The target is a TIGR02452 family protein from Chitinophaga, and the chain shown may be only one domain of it. The binder is a minibinder, a small helical protein designed to sit on the target's surface. Whether a mutation strengthens, weakens or preserves binding is judged by computation, and the structures are modelled too; nothing here is measured.

Target sequence: MKKTTRAEKAQETLQIIEQGYYRVKEEVVNIKVSIATTLEDCKLYTPDDFSTFMPEVAQKAASANEATTFEVINTPVLEAAATMIRQQKKIGCLNFASAKNPGGGFLGGAVAQEESLAMSSALYATLSKHFAMYEYNRARPTLLYSDHMIWSPDVAVFRNDNGELLADPYPVSFITSPAVNIGAIMNNRPHEKAQAEDVMLRRMDRVLGVFAHHNIEHLLLGAWGCGVFRNDPTDIARYFGSYLLGEGKYSKCFKSVVFAVLDKSAAMPNMKAFQEIFT

Starting binder sequence: NEEDIEAEVALTGLLALILDFVDNDIYKKIEKQLKKYAKSKKGKKLLAKAYDKVDVETEKGIDRFDKIIKKLVKSNGDNVDFSKLFEDLD

Predicted starting complex, target first:
Amino acid sequence: MKKTTRAEKAQETLQIIEQGYYRVKEEVVNIKVSIATTLEDCKLYTPDDFSTFMPEVAQKAASANEATTFEVINTPVLEAAATMIRQQKKIGCLNFASAKNPGGGFLGGAVAQEESLAMSSALYATLSKHFAMYEYNRARPTLLYSDHMIWSPDVAVFRNDNGELLADPYPVSFITSPAVNIGAIMNNRPHEKAQAEDVMLRRMDRVLGVFAHHNIEHLLLGAWGCGVFRNDPTDIARYFGSYLLGEGKYSKCFKSVVFAVLDKSAAMPNMKAFQEIFT
Amino acid sequence: NEEDIEAEVALTGLLALILDFVDNDIYKKIEKQLKKYAKSKKGKKLLAKAYDKVDVETEKGIDRFDKIIKKLVKSNGDNVDFSKLFEDLD
Repeated sequence: MKKTTRAEKAQETLQIIEQGYYRVKEEVVNIKVSIATTLEDCKLYTPDDFSTFMPEVAQKAASANEATTFEVINTPVLEAAATMIRQQKKIGCLNFASAKNPGGGFLGGAVAQEESLAMSSALYATLSKHFAMYEYNRARPTLLYSDHMIWSPDVAVFRNDNGELLADPYPVSFITSPAVNIGAIMNNRPHEKAQAEDVMLRRMDRVLGVFAHHNIEHLLLGAWGCGVFRNDPTDIARYFGSYLLGEGKYSKCFKSVVFAVLDKSAAMPNMKAFQEIFT
Repeated sequence: NEEDIEAEVALTGLLALILDFVDNDIYKKIEKQLKKYAKSKKGKKLLAKAYDKVDVETEKGIDRFDKIIKKLVKSNGDNVDFSKLFEDLD
């Protein structure tokens, strides 16, 4: 699919969000109520908000007793989501987000995890509603960004991974949160590198905490920030493992965790980093 | 029309890439200059041609673009000359 064709589909997605419906063959698919409910219920979490609920999450996590199952799969995120939906799971998915641009480059026809989510769903509406996150991150001269994150519950997904409109849209709840930008740090702010691990661990705690706070049982994660932000996939997998395995804070909080790590390279280093820890 | 759509896509795409690589003050100056190109027929064609050269489907292509932007910012500070962007992307 060409860059210009993806950009045209992105504009079509914005139109679908605005009007609240689309057509598949001769049938109207109405998602207006779904979009309105998601917009009413979505929430921007600011760094100051976490102290109001994270102690309760910690108590919940300490008393949890789920035998969490793990899966690492080399698939696009929405293909993994569709499979989990067919298994009747209610999903929380981490959006590997741009810190400064809602939907990343999807309006320009870029391809990555966030761009596929924004093109294929009503997610963008919640991101544009909470533009304050992007303004905050733009205004601060740090490539660690901030712990602002957007909770987008039961977002209608209405395209498959080929960009085709779905007769049966399905709900996915999202957290939108940027990883630190290691690539830009190393080039422009190398003095921030020493903070990167602690910041990622804190932000990951807060991401997992928000999922737990909203009673999400099935997580869809992956190689957060391992693309253009250049986080080491071994580090990201290790950080998730420190929370989700063994005596980790969230090791018993979720029924299942799927890592969708799309890796088309011959050596598959991202995929192998997650397999080594979670399989 | 198709030319206007292609220029809008190019402007949007280039700015989204630049936003992640530069401080907000420099971004605002870049945004102002690129929007100025988008006002003329020649500028629209130049933007579309430049964005077509950026391989947004690969990490290597995005890294090449990042290096070009960093070179332009480092060489020019607050007075970035975007005619050189179009040359360097060729």

The site on the target combines several surfaces. Lys3, Thr4 and Ala7 lie on one helix, beside a glycine-rich loop that runs from Gly104 to Val111 and includes Leu107 and Gly108. A second loop, Ser98 to Asn101, lies near Arg138, which is on a helix. Further along are Ala184, Asn187 and Asn188, also helical, and the loop Gly227 to Arg230, which places Val228 and Phe229 beside a positive charge. The site therefore offers greasy patches, exposed backbone and several basic side chains.

In the starting model, helix 1 of the binder crosses much of this site. Its Val9 packs on Ala7 and Gly108, Thr12 on Leu107, and Leu19 on Lys100, Asn101 and Arg138, while Asp20 hydrogen-bonds to Ser98. Tyr51, on helix 3, meets Lys3 and Gly108. On helix 4, Glu59 and Asp63 form salt bridges with Arg230, and Ile62 packs on Val228.

The D66E variant of the binder is predicted to keep its affinity. Residue 66 is on helix 4, and in this model the aspartate only grazes the target's Asn187; the longer glutamate does the same. Asp20 loses its hydrogen bond to Ser98 and Lys70 its packing on Asn187, without a clear predicted cost. A mutation that preserves the charge at a spot with so little contact plausibly changes little. The parent sequence remains the starting design.

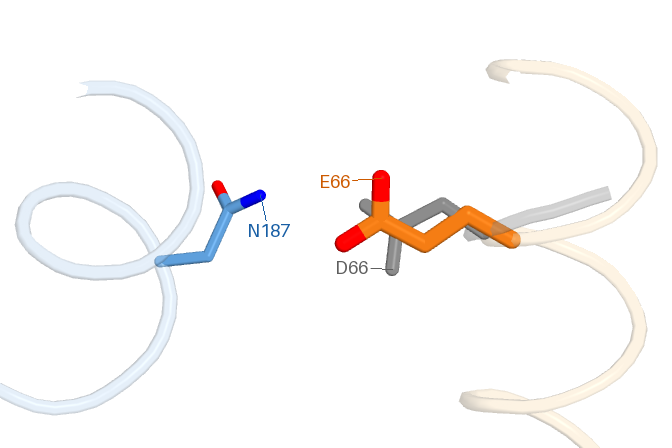
D66E near the target's Asn187, with the old side chain in gray, the new one in orange and the target in blue. Each close-up shows one of several predicted models, with close polar atoms joined by dashes; the discussion ignores those that don't recur across predictions.

There is reason to expect, from the computed ranking, that D20L makes binding to the target far stronger. In the parent sequence, Asp20 on helix 1 hydrogen-bonds to Ser98 and packs on Phe229. Leu20 packs on both residues, and its backbone hydrogen-bonds to Tyr145. Nearby, Phe21 gains packing on Ala184 and Val228, and Thr12 on Gly108, while Leu19 loses Asn101 and Asn24 loses Arg138. A greasy side chain probably suits the face of Phe229 better than a charged one in this setting. D20L is carried forward into the parent sequence.

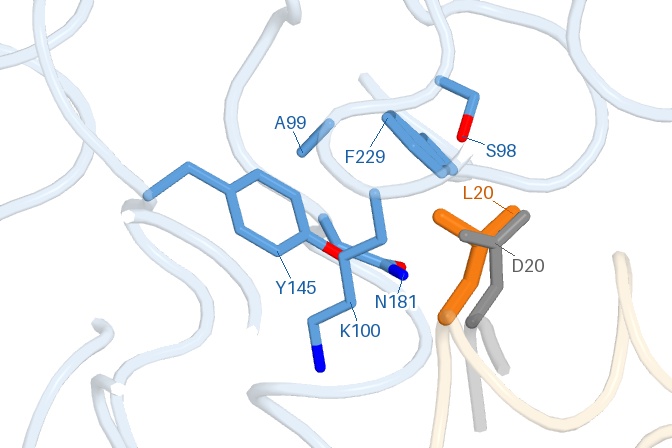
D20L beside the target's Ser98, Ala99, Lys100, Tyr145, Asn181 and Phe229.

Upon D66E, now made in the parent sequence with Leu20, the complex with the target is predicted to form far less readily. Asp66 forms a salt bridge with Arg230 in this parent; Glu66 hydrogen-bonds to Asn187 instead. Leu20 also loses its packing on Ser98, and Leu19 its backbone hydrogen bond to Lys100. Giving up a charge pair for a neutral partner may contribute to the large drop. The same mutation was neutral when residue 66 had no salt bridge to lose, so its effect depends on the surrounding pose. The parent sequence keeps Asp66.

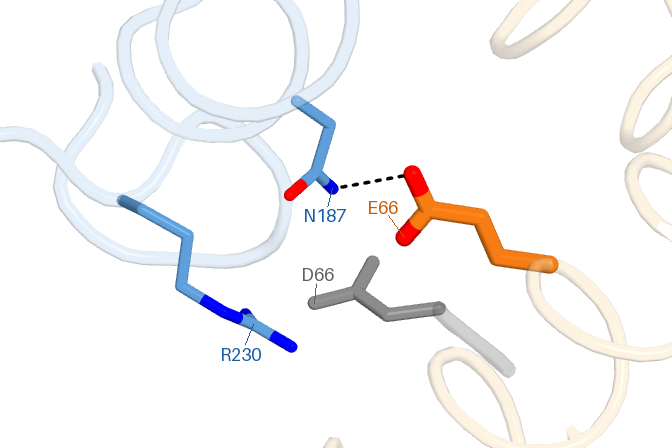
D66E near the target's Asn187 and Arg230.

Under G13N, the predicted affinity for the target goes down sharply. Gly13 is on helix 1, where it lightly touches the target's Gly108. Asn13 packs on Gly108 and its side chain hydrogen-bonds to that residue's backbone, so the mutant gains local contacts. Around it, however, Val9 loses Ala7, Thr12 loses Leu107 and Leu20 loses Ser98. The likely reason is size: a side chain where there was none may disturb the neighboring packing. The parent sequence retains Gly13.

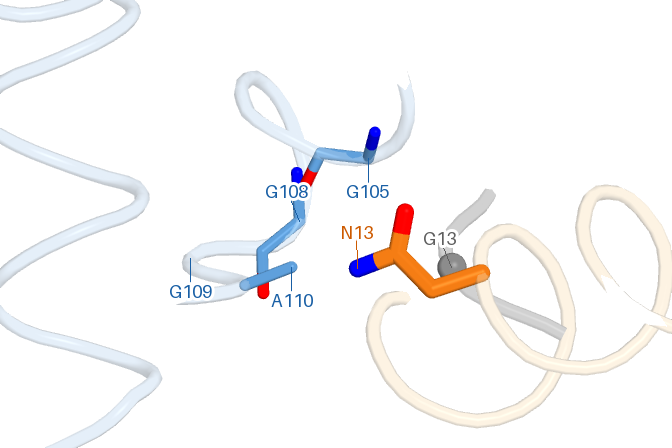
G13N against the target's Gly105, Gly108, Gly109 and Ala110.

When G13T + L20T + Y51K + V54E is introduced, the modelled complex with the target is much weaker. Thr13 packs on Lys3 and hydrogen-bonds to it and to the backbone of Gly108. Thr20 gains a hydrogen bond to Ser98 and keeps its packing on Phe229, but not on Ser98. Lys51 keeps only the backbone hydrogen bond to Lys3, losing the tyrosine's packing on Lys3 and Gly108 and its side-chain hydrogen bond to the backbone of Gly108. Glu54 adds a salt bridge with Lys3. Replacing an aromatic ring with a positive charge beside Lys3 is a plausible liability, but the four mutations come together and none can be blamed alone. The parent sequence is unchanged.

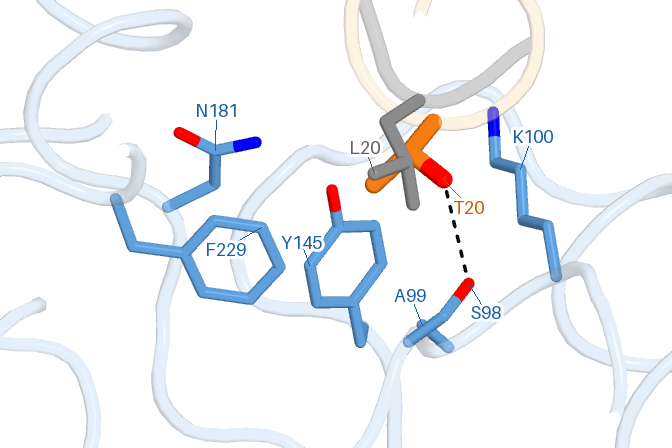
L20T, one of the four mutations, beside the target's Ser98, Ala99, Lys100, Tyr145, Asn181 and Phe229.

The V56I variant of the binder is predicted to lose much of its affinity. Val56 lies in a loop and packs on Val228 in the parent sequence; Ile56 packs on Lys3 and Ala110 instead. Thr12 loses Gly108, Leu20 loses Ser98, and the backbone of Leu19 loses Lys100, although Leu19 gains Asn101 and Asn24 gains Arg138. The slightly larger side chain may not fit the parent's arrangement, but the contacts do not fully explain so large a fall from so mild a mutation. Val56 stays.

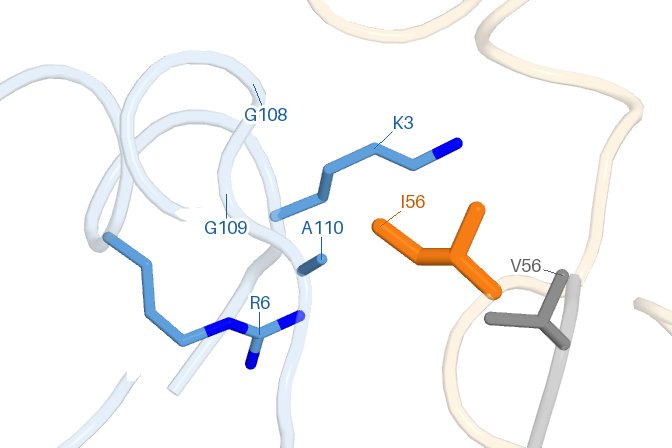
V56I near the target's Lys3, Arg6, Gly108, Gly109 and Ala110, with the old binder laid onto the new pose.

There is reason to expect, again from computation, that V22W + N24R + D63K + D66N makes binding to the target much weaker. Trp22 forms a backbone hydrogen bond to Lys100, and Arg24 packs on Arg138, a residue of like charge. On helix 4, Asp63 and Asp66 each form a salt bridge with Arg230 in the parent sequence; Lys63 has no steady contact with the target, and Asn66 only brushes Asn187. Removing two negative charges opposite Arg230 probably hurts, though the individual contributions cannot be separated. The parent sequence keeps all four original residues.

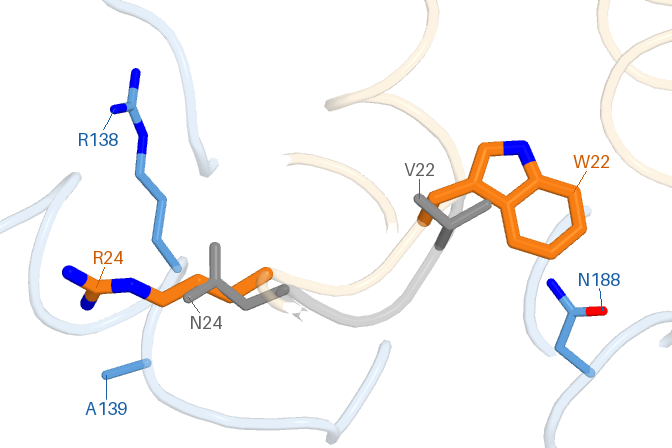
V22W and N24R near the target's Arg138, Ala139 and Asn188.

Upon L19Y, the complex with the target is predicted to form more readily, a plain improvement. Residue 19 is on helix 1, and Tyr19 retains all of the leucine's contacts: packing on Lys100 and Arg138, and a backbone hydrogen bond to Lys100. Elsewhere, Ala16 gains a backbone hydrogen bond to Asn101 and Phe21 gains packing on Asn181, while Leu20 loses Ser98 and its backbone bond to Tyr145. A longer side chain with a polar end may suit this basic, polar surface better than leucine. L19Y joins D20L in the parent sequence.

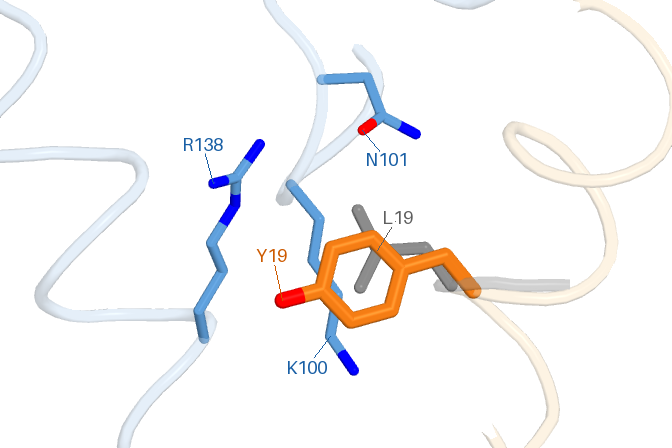
L19Y over the target's Lys100, Asn101 and Arg138.

Under V73N, the predicted affinity for the target holds steady. Val73, on helix 4, lightly touches Asn188, whereas Asn73 hydrogen-bonds to it. The polar side chain matches its polar neighbor, but one hydrogen bond at this position may add little overall. The parent sequence keeps Val73.

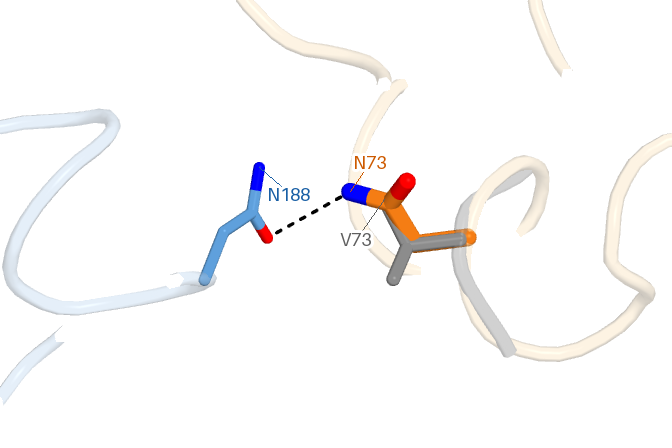
V73N beside the target's Asn188.

When T12I is introduced, the complex with the target is predicted to be no different. Thr12 on helix 1 packs on Leu107 and Gly108, and Ile12 packs on the same two residues. The extra greasy surface suits Leu107 in principle, but the unchanged set of contacts fits a neutral result. Thr12 remains in the parent sequence.

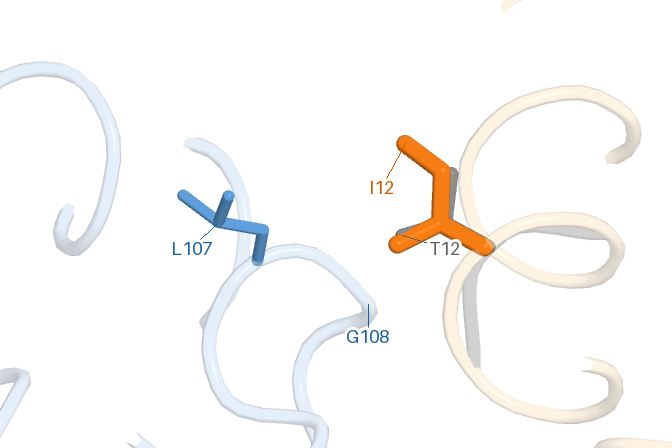
T12I against the target's Leu107 and Gly108.

The E6D + V9I + I69V + V73A variant of the binder is predicted to lose affinity. Asp6 is shorter than the glutamate and hardly reaches Thr4, on which Glu6 packs. Ile9 keeps its predecessor's packing on Thr4, Ala7 and Gly108. Val69 loses a slight contact with Asn187, and Ala73 still grazes Asn188. Phe65 no longer packs on Val228. Shorter side chains at several positions may loosen the fit, but the set does not show which mutation matters. The parent sequence is unchanged.

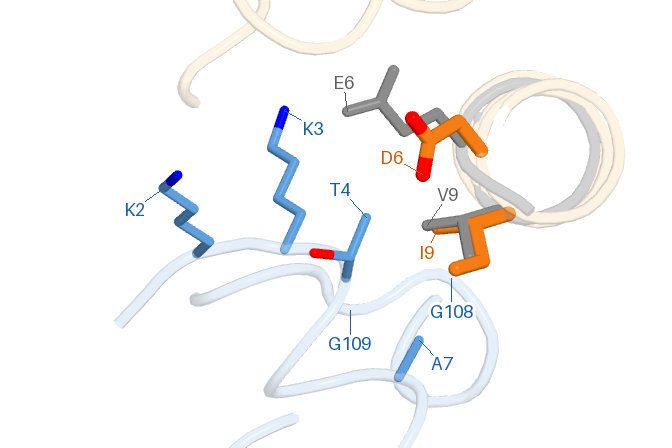
E6D and V9I near the target's Lys2, Lys3, Thr4, Ala7, Gly108 and Gly109.

There is reason to expect, on the computed evidence, that E6R + L17V + F21Y + D66S makes binding to the target far weaker. Arg6 still packs on Thr4, and Val17 makes only a slight contact with Val228. Phe21 packs on Asn181, Ala184, Val228 and Phe229; Tyr21 keeps only Ala184 of these, adds Gly183, and hydrogen-bonds to the backbone of Val228. Ser66 loses the aspartate's salt bridge with Arg230. Lost greasy packing and a lost charge pair are both plausible causes, but they cannot be told apart here. The parent sequence keeps Phe21 and Asp66.

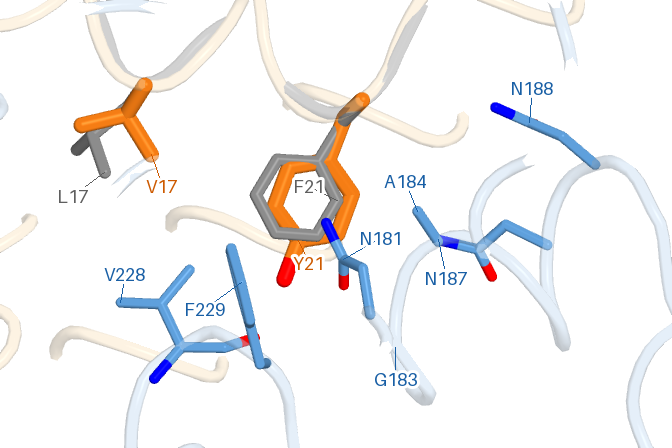
L17V and F21Y near the target's Asn181, Gly183, Ala184, Asn187, Asn188, Val228 and Phe229.

Upon A16T, the complex with the target is predicted to form about as readily as before. Ala16 on helix 1 makes a backbone hydrogen bond to Asn101. Thr16 keeps it and adds packing on Asn101 and Gly105. The small gain in size appears to be tolerated without a clear benefit. Ala16 stays in the parent sequence.

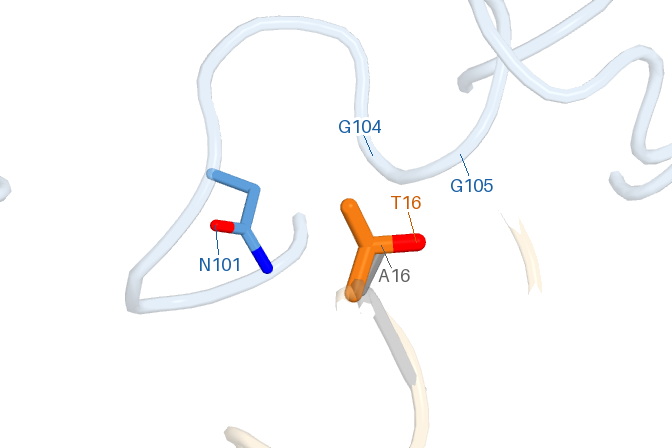
A16T beside the target's Asn101, Gly104 and Gly105.

Under T12I + L20D + D66E + V73N, the predicted affinity for the target goes up plainly. Ile12 again packs on Leu107 and Gly108. Asp20 packs on Ser98 and Phe229, and its side chain hydrogen-bonds to Ser98 and to the backbone of Ala99 and Lys100; its own backbone bonds to Tyr145. Glu66 keeps the salt bridge with Arg230, and Asn73 hydrogen-bonds to Asn188. An acid able to satisfy exposed backbone may explain part of the gain, but the credit belongs to the set. All four mutations enter the parent sequence, alongside Tyr19; residue 20 is aspartate once more.

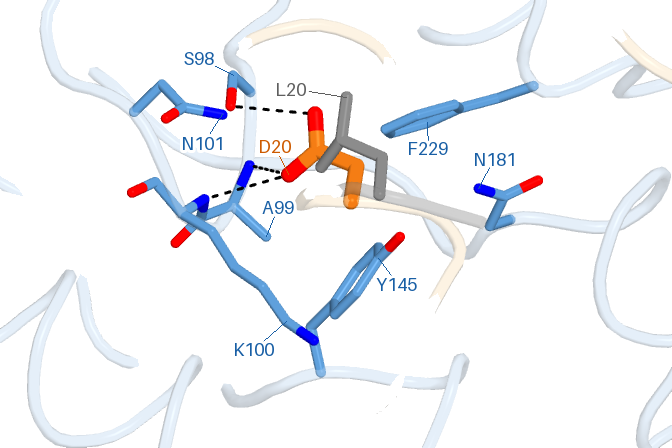
L20D, one of the four mutations, beside the target's Ser98, Ala99, Lys100, Asn101, Tyr145, Asn181 and Phe229.

When Y19K is introduced, the complex with the target is predicted to be no different. Lys19 still packs on Lys100, Asn101 and Arg138 and gains a hydrogen bond to Asn101, but the backbone hydrogen bond to Lys100 is lost. Its charge also lies close to that of Arg138. The new hydrogen bond may offset this repulsion. The parent sequence keeps Tyr19.

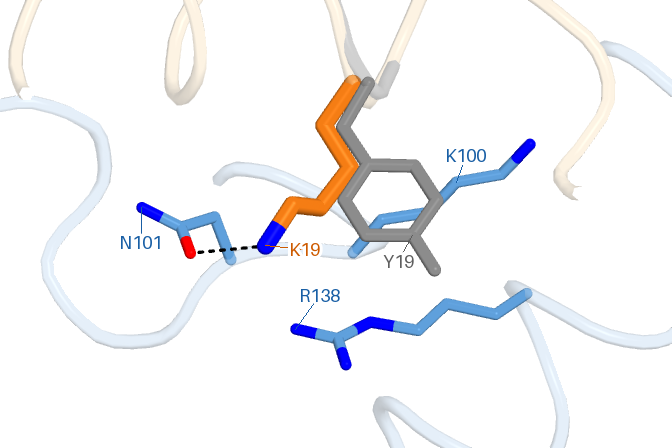
Y19K over the target's Lys100, Asn101 and Arg138.

The V9I + N24D + E57S + I62V variant of the binder is predicted to keep its affinity. Ile9 and Val62 retain the packing of the residues they replace, on Thr4, Ala7 and Gly108 and on Val228 and Arg230 respectively. Asp24 barely reaches Arg138, and Ser57 loses the glutamate's salt bridge with Lys264 while still packing on Val111. The similar greasy replacements plausibly cost little, and the lost salt bridge has no visible penalty within this set. The parent sequence is retained.

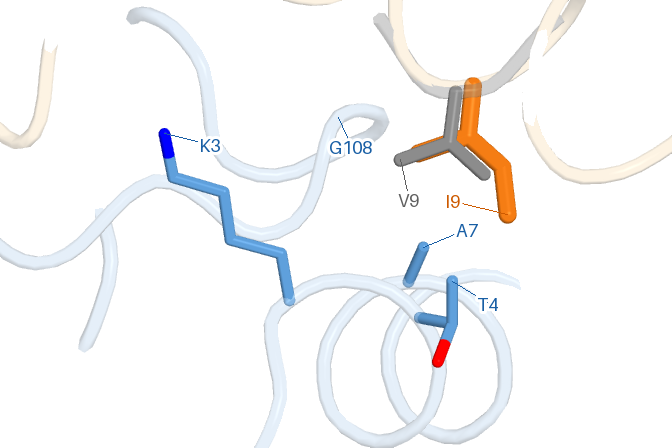
V9I, one of the four mutations, near the target's Lys3, Thr4, Ala7 and Gly108.

The best design overall is therefore the parent sequence with Ile12, Tyr19, Asp20, Glu66 and Asn73. It differs from the starting design by T12I + L19Y + D66E + V73N and is predicted to bind far more strongly.

Final binder sequence: NEEDIEAEVALIGLLALIYDFVDNDIYKKIEKQLKKYAKSKKGKKLLAKAYDKVDVETEKGIDRFEKIIKKLNKSNGDNVDFSKLFEDLD

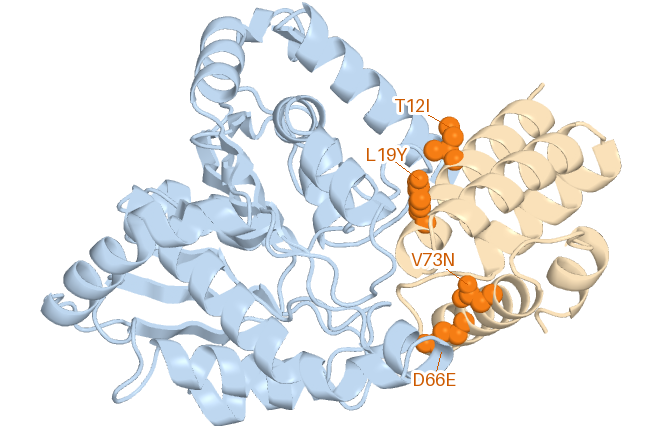
The whole final complex, with the target in pale blue, the binder in pale orange, and the side chains that differ from the starting design as orange spheres.

Taken together, the predictions favor a binder whose helix 1 carries most of the interface. Position 9 wants a branched greasy side chain against Ala7 and Gly108, and position 12 accepts threonine or isoleucine against Leu107. Position 13 is best left as glycine, since asparagine alone is costly and threonine appears only in a losing set. Position 19 favors a long side chain with a polar end over leucine; tyrosine and lysine rank alike. Position 20 depends on context: leucine helps in the starting design, yet aspartate returns within a winning set. Phenylalanine at 21 suits the greasy surface around Ala184, Val228 and Phe229, although the case against tyrosine rests on a combined mutant.

On helix 4, the predictions favor acids at 63 and 66 facing Arg230, with the caution that glutamate at 66 fails in one parent and sits well in another. A greasy residue at 62 suits Val228, and asparagine at 73 is compatible with Asn188 but unproven as a gain. In the loop before that helix, valine at 56 is preferable to isoleucine. What to avoid is added bulk beside Gly108, and probably the loss of negative charge opposite Arg230. New local contacts are no guarantee: several mutants gain them and still rank lower.